Q: A tyrosine stands out at this site, on a helix between a glutamate and a row of nonpolar side chains. What protein is it in?

A: The rubrerythrin diiron-binding domain-containing protein of a Nitrososphaerales archaeon. Every structure and binding change here is a computational prediction, not an observation.

Q: These are the sequences.

Target: MGTADDLSKYLYCSAILEEEVAKAYQKISEKVSDKEVAYLLEYIAKDSFKHAVAFKALTIHLKHQINYGDCVKMMGEAWVKAIEEAKRYAARDDEVTLSELKRILQEFESYEGYASEEYLTILYTEVVKLLTDHYNIDLQDYKTLVEWIIEDEKRHIQILTLIKRRIAEQAA

Starting binder, a 74-residue minibinder: MKKVISDVVKFTEKLAKEKGIDAEKVVKDIKSLPDDVSPISLLPKVFFALKSSGFSKKNVAEVLEFLKELLKSQ

Backbone model:
Amino acid sequence: MGTADDLSKYLYCSAILEEEVAKAYQKISEKVSDKEVAYLLEYIAKDSFKHAVAFKALTIHLKHQINYGDCVKMMGEAWVKAIEEAKRYAARDDEVTLSELKRILQEFESYEGYASEEYLTILYTEVVKLLTDHYNIDLQDYKTLVEWIIEDEKRHIQILTLIKRRIAEQAA
Amino acid sequence: MKKVISDVVKFTEKLAKEKGIDAEKVVKDIKSLPDDVSPISLLPKVFFALKSSGFSKKNVAEVLEFLKELLKSQ
């Protein structure tokens, strides 16, 4: 099984994760009463939905069928935990107070938070570098799109920092 | 990938000793990877093993950079 097949699996499984993360951020944004925080969370959610579409588009040219079991094998148990964590937050229907949001964001960034934007940024950066630098996979038409996704993930970290600062200011 | 896995385990053990981190679980997780693991799959699996084991973000980056250099030498 060649590098192109592994790339197809990676991109598809990444799309599934981005979609579930997007649903989590979207739900939280709908349940927070602070309008500015809600809009910033929705910004992240909309970007994550776009990333899921982009990754799926990148797999269309590889014409390979990927199922859930393929993702478990390719990405490992941590991917499963990240999916489950995102689904748990996406299923939340209660209002989210700023105190609860602080805890939720800490969980995303904690030692056990598998859906953290920082770790997603690292994973995408390292895989793109390996693909372009060593395996000579030419992403020509899609290189810029992948680079935009990486920059978006870095921006999401900055947005989350801004939200945490706003939460701290309101608690004072 | 047997040689690559062995080498990244050795590097991780050395780094963990320098930083006072208990590497037992991360080493076990990395050693359990199959000899035919894809290079693309190896990176995220090592990353998540390290994330769960108390390595700082800087030290995780050091291990991943070492692993990338090993993969390039294939």

How do they meet?

A: The binder's third and fourth helices lie across that tyrosine, target Tyr119, and nearby Ile122, Leu123 and Leu130. Each design mutates the parent, the best binder so far.

Q: What does L71S do?

A: Computed binding goes down. Leu71, on helix 4, rests against target Leu130 and makes a backbone hydrogen bond to His134. With serine, no reliable complex emerges, perhaps because a small polar group cannot cover that leucine.

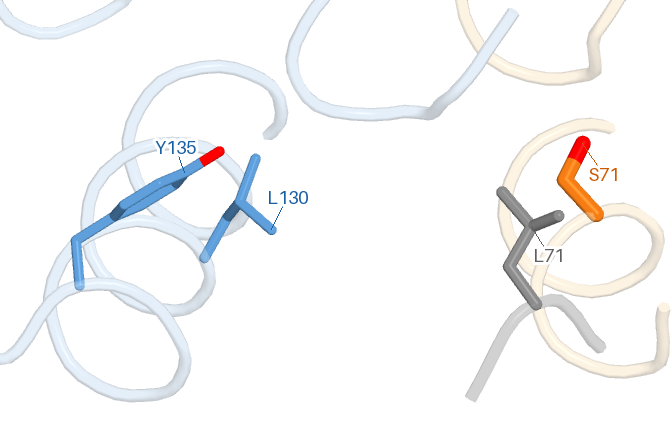
L71S near target Leu130 and Tyr135, with the old side chain gray, the new one orange and target residues blue. Only one of the repeated predictions is pictured each time, with dashes for its possible hydrogen bonds; the description keeps to bonds found in a majority of the models.

Q: And F47H with K51R, on helix 3?

A: Predicted binding is about the same, so the parent stays. Histidine keeps phenylalanine's contacts with target Tyr119 and Ile122, trading Leu123 for Tyr111. Arginine also meets Tyr111, but gives up lysine's contact with Tyr119 and its hydrogen bond to the Gly113 backbone. Gains and losses may cancel.

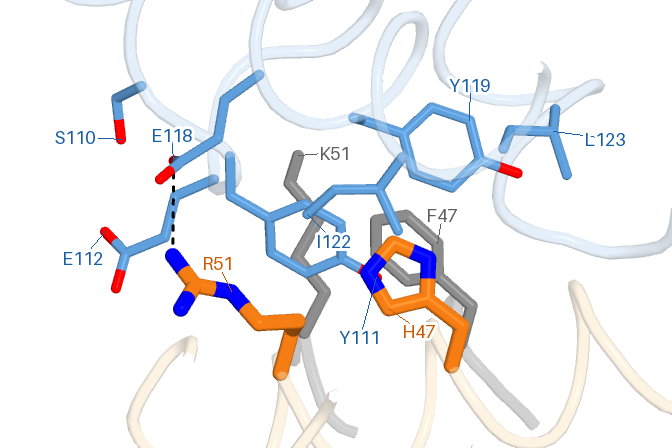
F47H and K51R among target Tyr111, Tyr119, Ile122 and Leu123.

Q: L43S with K57R?

A: Predicted binding is weaker, and the binder's placement becomes uncertain. In the parent, Leu43 covers target Leu130 and Lys57 forms a salt bridge with target Glu118. Arginine preserves the charge, so losing leucine is the likelier cause, though the two are not separated.

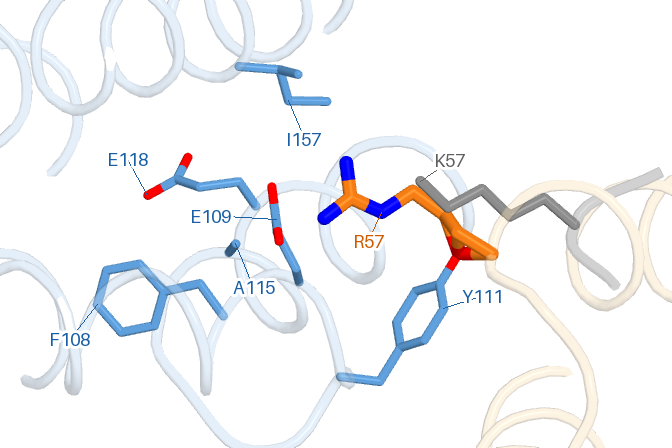
K57R near target Tyr111 and Glu118.

Q: What about K57P with K68R, on helix 4?

A: Computed binding goes up sharply, making this the parent. Proline gives up the salt bridge but lies against both target Glu118 and Tyr119. Arg68 retains lysine's salt bridge to target Glu126 and adds packing against Lys129 and Leu130. Binder Phe48 also gains target Leu17 and Trp79. Broader packing may explain it, but neither mutation can be credited alone.

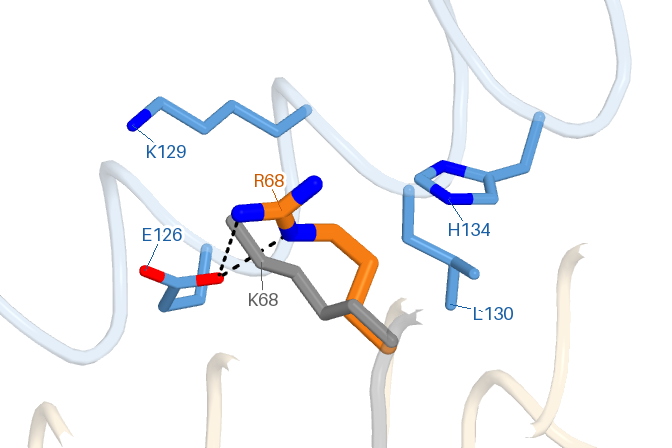
K68R beside target Glu126, Lys129 and Leu130.

Q: S52D and S53G?

A: They make predicted binding weaker. Ser52 only grazes target Ala78 and Tyr111, whereas aspartate forms a salt bridge with Lys81. Position 53 has no lasting contact either way. Binder Ile40 and Phe48, however, lose target Leu7 and Leu17 respectively. Glycine may loosen helix 3, outweighing the new charge pair.

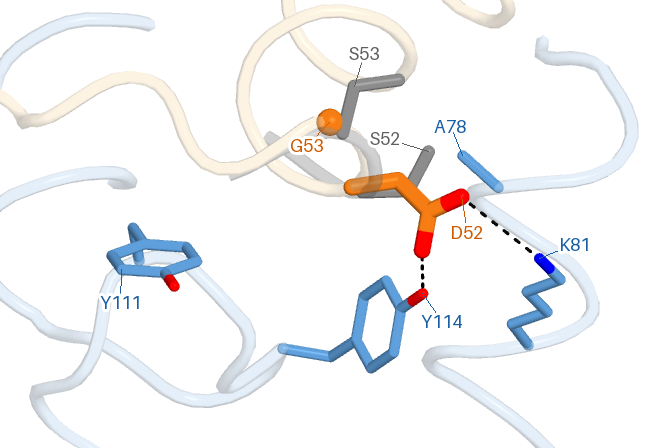
S52D and S53G near target Ala78, Lys81 and Tyr111.

Q: How does K25A with P57M fare?

A: Computed binding goes down steeply. Alanine removes a likely repulsion between helix 2 and target Lys81, and methionine adds target Ile122 to proline's contacts. Both look helpful, but binder Ile40 and Ser41 lose contacts with target Met74. The longer side chain at 57 may shift the binder.

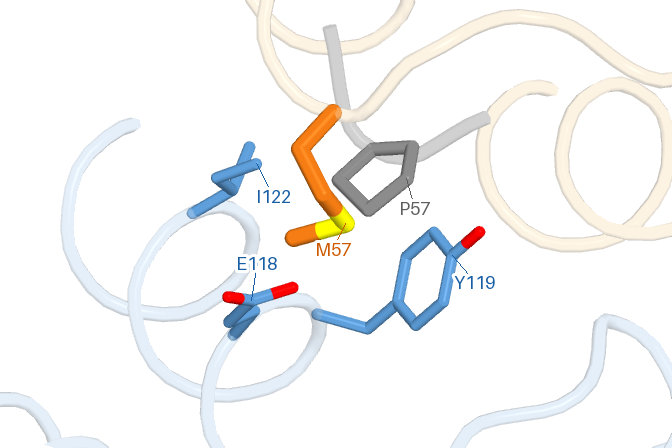
P57M beside target Glu118, Tyr119 and Ile122.

Q: K51E with L71Y?

A: Predicted binding is much weaker, with no dependable pose. The parent's Lys51 hydrogen-bonds to the backbone of target Tyr111 and Gly113. Glutamate cannot donate those bonds and brings negative charge near Glu112. Tyrosine may also be too bulky where Leu71 meets target Leu130.

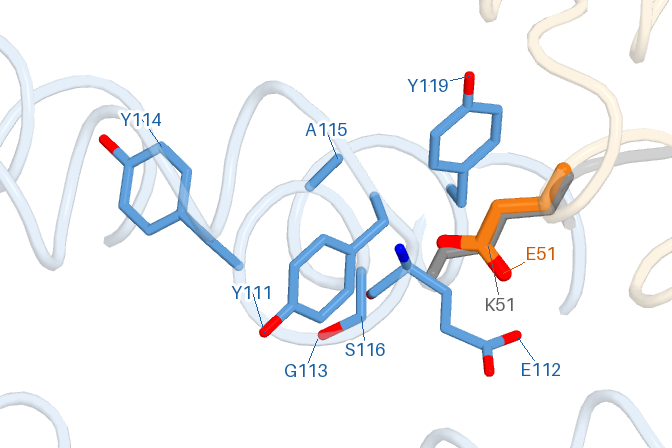
K51E beside target Tyr111, Glu112, Gly113 and Tyr119.

Q: And K51I with R68K?

A: Here too computed binding goes far down, and the complex is left unsettled. Isoleucine cannot make Lys51's hydrogen bonds, while lysine at 68 may forfeit arginine's packing on target Lys129 and Leu130. Without a reliable structure, the cause stays open.

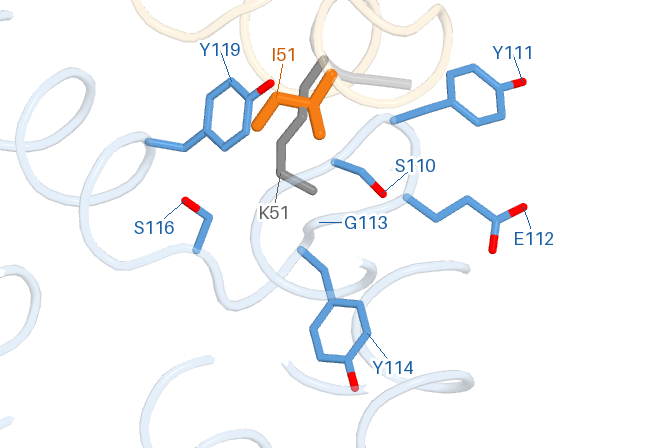
K51I beside target Tyr111, Gly113 and Tyr119.

Q: What happens with P44V?

A: Predicted binding is stronger, and valine is carried forward. The parent's Pro44, in helix 3, touches target Met75, and valine reaches Tyr10 as well. It probably fills this nonpolar patch better, and it restores a backbone NH to the helix.

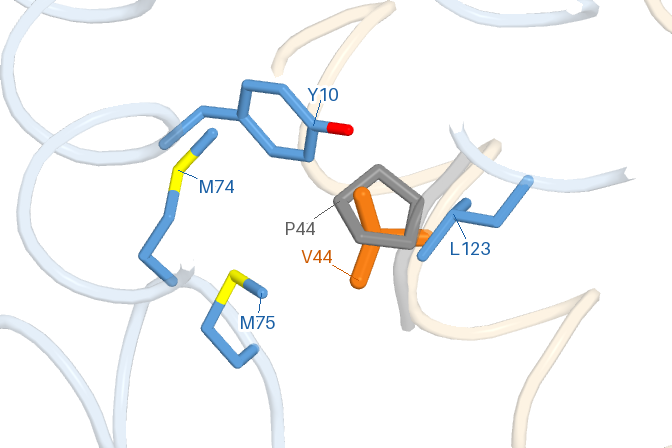
P44V among target Tyr10, Met74 and Met75.

Q: F48A with S52Q?

A: Computed binding goes down a long way. Phe48 lies against target Ala78 and Trp79, whereas alanine scarcely reaches Ala78. Glutamine, like serine, only brushes Ala78 and Tyr111. The likely problem is that the ring's contacts go with nothing to replace them.

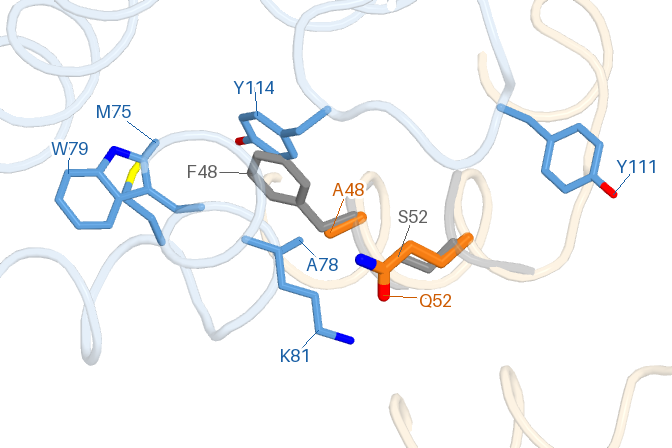
F48A and S52Q near target Ala78, Trp79 and Tyr111.

Q: S41V with P57Y?

A: The result is far weaker predicted binding. Valine touches target Asp6 and Met74 but lacks serine's hydrogen bond to the Met74 backbone. Tyrosine adds target Ile122 and a backbone hydrogen bond to Tyr119, yet binder Ile40 loses target Tyr10 and Met74. Added bulk at 57 may again disturb the far end of the interface.

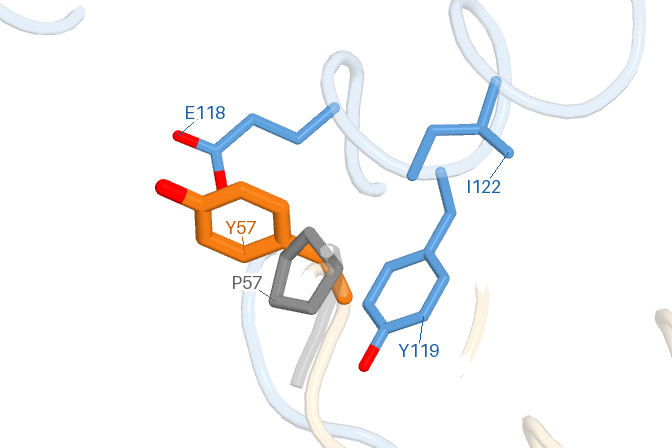
P57Y against target Glu118, Tyr119 and Ile122.

Q: What about I40L with F48D?

A: Computed binding goes up, and both mutations join the parent. Leucine keeps target Asp6, Leu7 and Met74, exchanging Tyr10, Leu131 and Tyr135 for Val127 and Leu130. Aspartate trades the ring's packing for contact with target Gly76 and hydrogen bonds to the backbone of Glu77 and Ala78. Those residues begin a helix, where exposed NH groups suit a carboxylate, so aspartate may compensate where alanine cannot. Binder Lys25 also gains a salt bridge with target Glu77, while binder Ser41 loses its hydrogen bond. Each mutation's share is unknown.

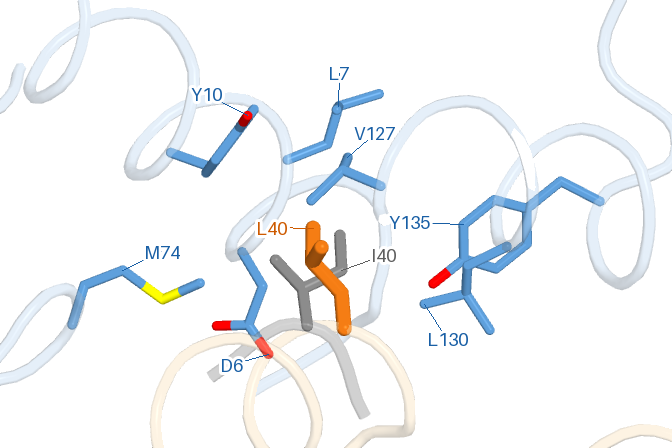
I40L among target Asp6, Leu7, Met74, Val127 and Leu130.

Q: K51V with L71I?

A: Predicted binding is stronger, giving a new parent. Valine gives up lysine's hydrogen bonds but nestles against target Ala78, Glu112 and Tyr119. Ile71 touches target Leu130 and His134, where this parent's leucine reaches only His134. Lys51's bonds therefore seem dispensable. The earlier K51I result could reflect isoleucine's extra size, the accompanying R68K or the different parent.

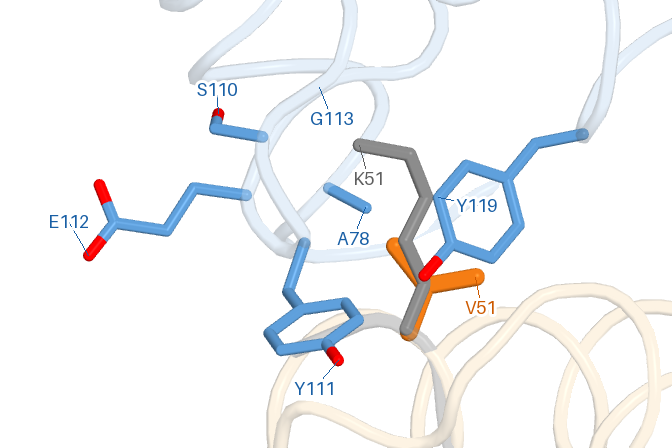
K51V among target Ala78, Glu112 and Tyr119.

Q: P57L with R68E?

A: Computed binding goes down heavily. Arg68 forms salt bridges with target Glu126 and Asp133. Glutamate loses both and puts its negative charge beside Glu126, a plausible penalty. Leucine adds target Ile122 to proline's contacts, as methionine and tyrosine do in other designs with much weaker predicted binding, so it may contribute too.

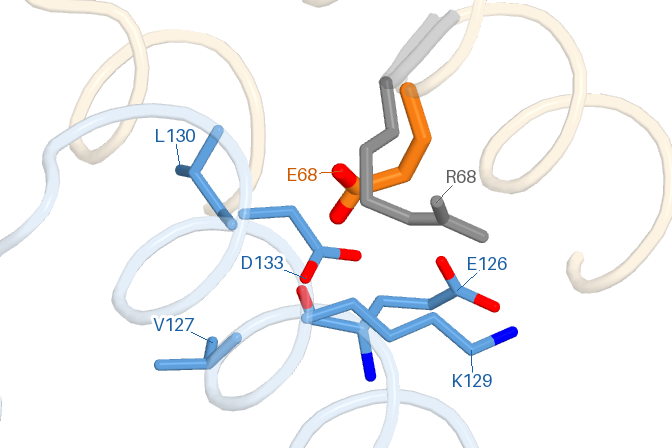
R68E near target Glu126, Lys129 and Asp133.

Q: V51A with I71R?

A: Predicted binding becomes much weaker. Alanine loses valine's three contacts and only skims target Tyr111. Arginine keeps target Leu130 but not His134, and binder Arg68 loses its bridge to target Asp133. Poorer packing at both positions is a reasonable reading.

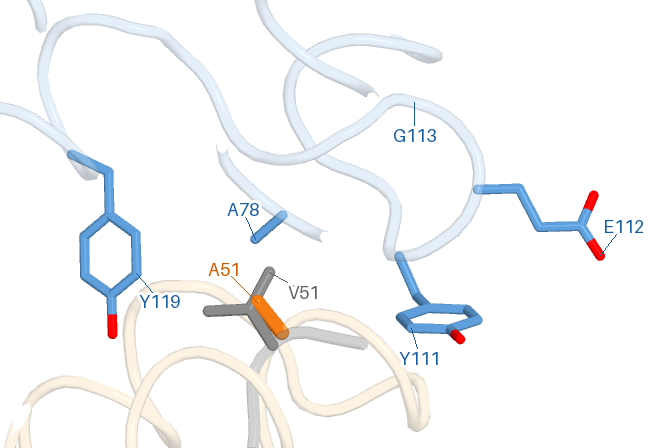
V51A near target Ala78, Tyr111 and Tyr119.

Q: And F55L with E65H?

A: Computed binding goes down. Leucine, in the loop between helices 3 and 4, keeps phenylalanine's backbone hydrogen bond to target Tyr119. Histidine removes a likely repulsion with target Glu126 and hardly touches it. These contacts do not explain the decline.

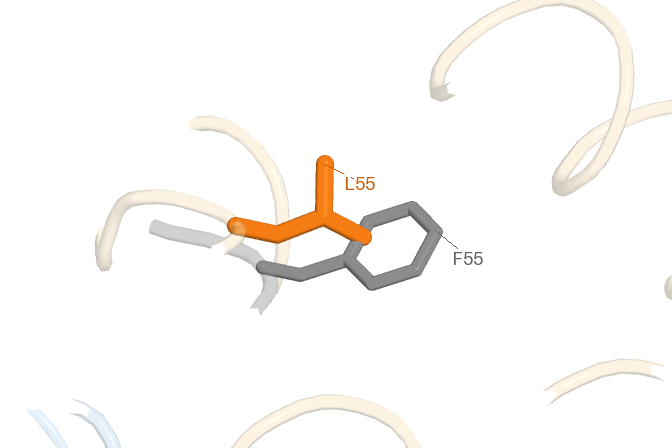
F55L, with no target residue near enough to be drawn.

Q: Which design is best overall?

A: The one carrying I40L, P44V, F48D, K51V, K57P, K68R and L71I. Its predicted binding is far stronger than the starting binder's, and its interface is modelled with confidence.

Final binder: MKKVISDVVKFTEKLAKEKGIDAEKVVKDIKSLPDDVSPLSLLVKVFDALVSSGFSPKNVAEVLEFLRELIKSQ

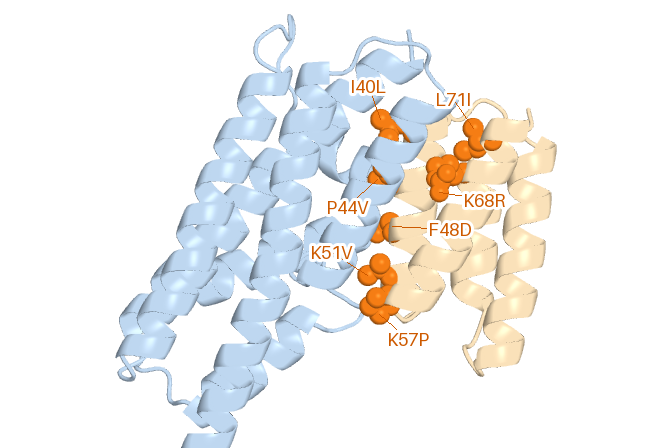
The whole final complex, with the target pale blue, the binder pale orange and side chains that differ from the start as orange spheres.

Q: What does this target want from a binder?

A: The predictions favor medium-sized nonpolar side chains at binder positions 40, 43, 44 and 71, covering target Leu7, Tyr10, Met74, Met75, Val127, Leu130 and His134. Around target Tyr119, they favor a ring at 47, valine at 51 and compact proline at 57. The preferred charged anchors are aspartate at 48, facing the backbone of target Glu77 and Ala78, and arginine at 68, pairing with target Glu126 and Asp133.

They disfavor designs with serine at 43, serine, tyrosine or arginine at 71, alanine at 48 or 51, larger side chains in place of Pro57, or negative charge at 51 or 68. Most of these preferences come from paired mutations, and only P44V and L71S are assessed alone.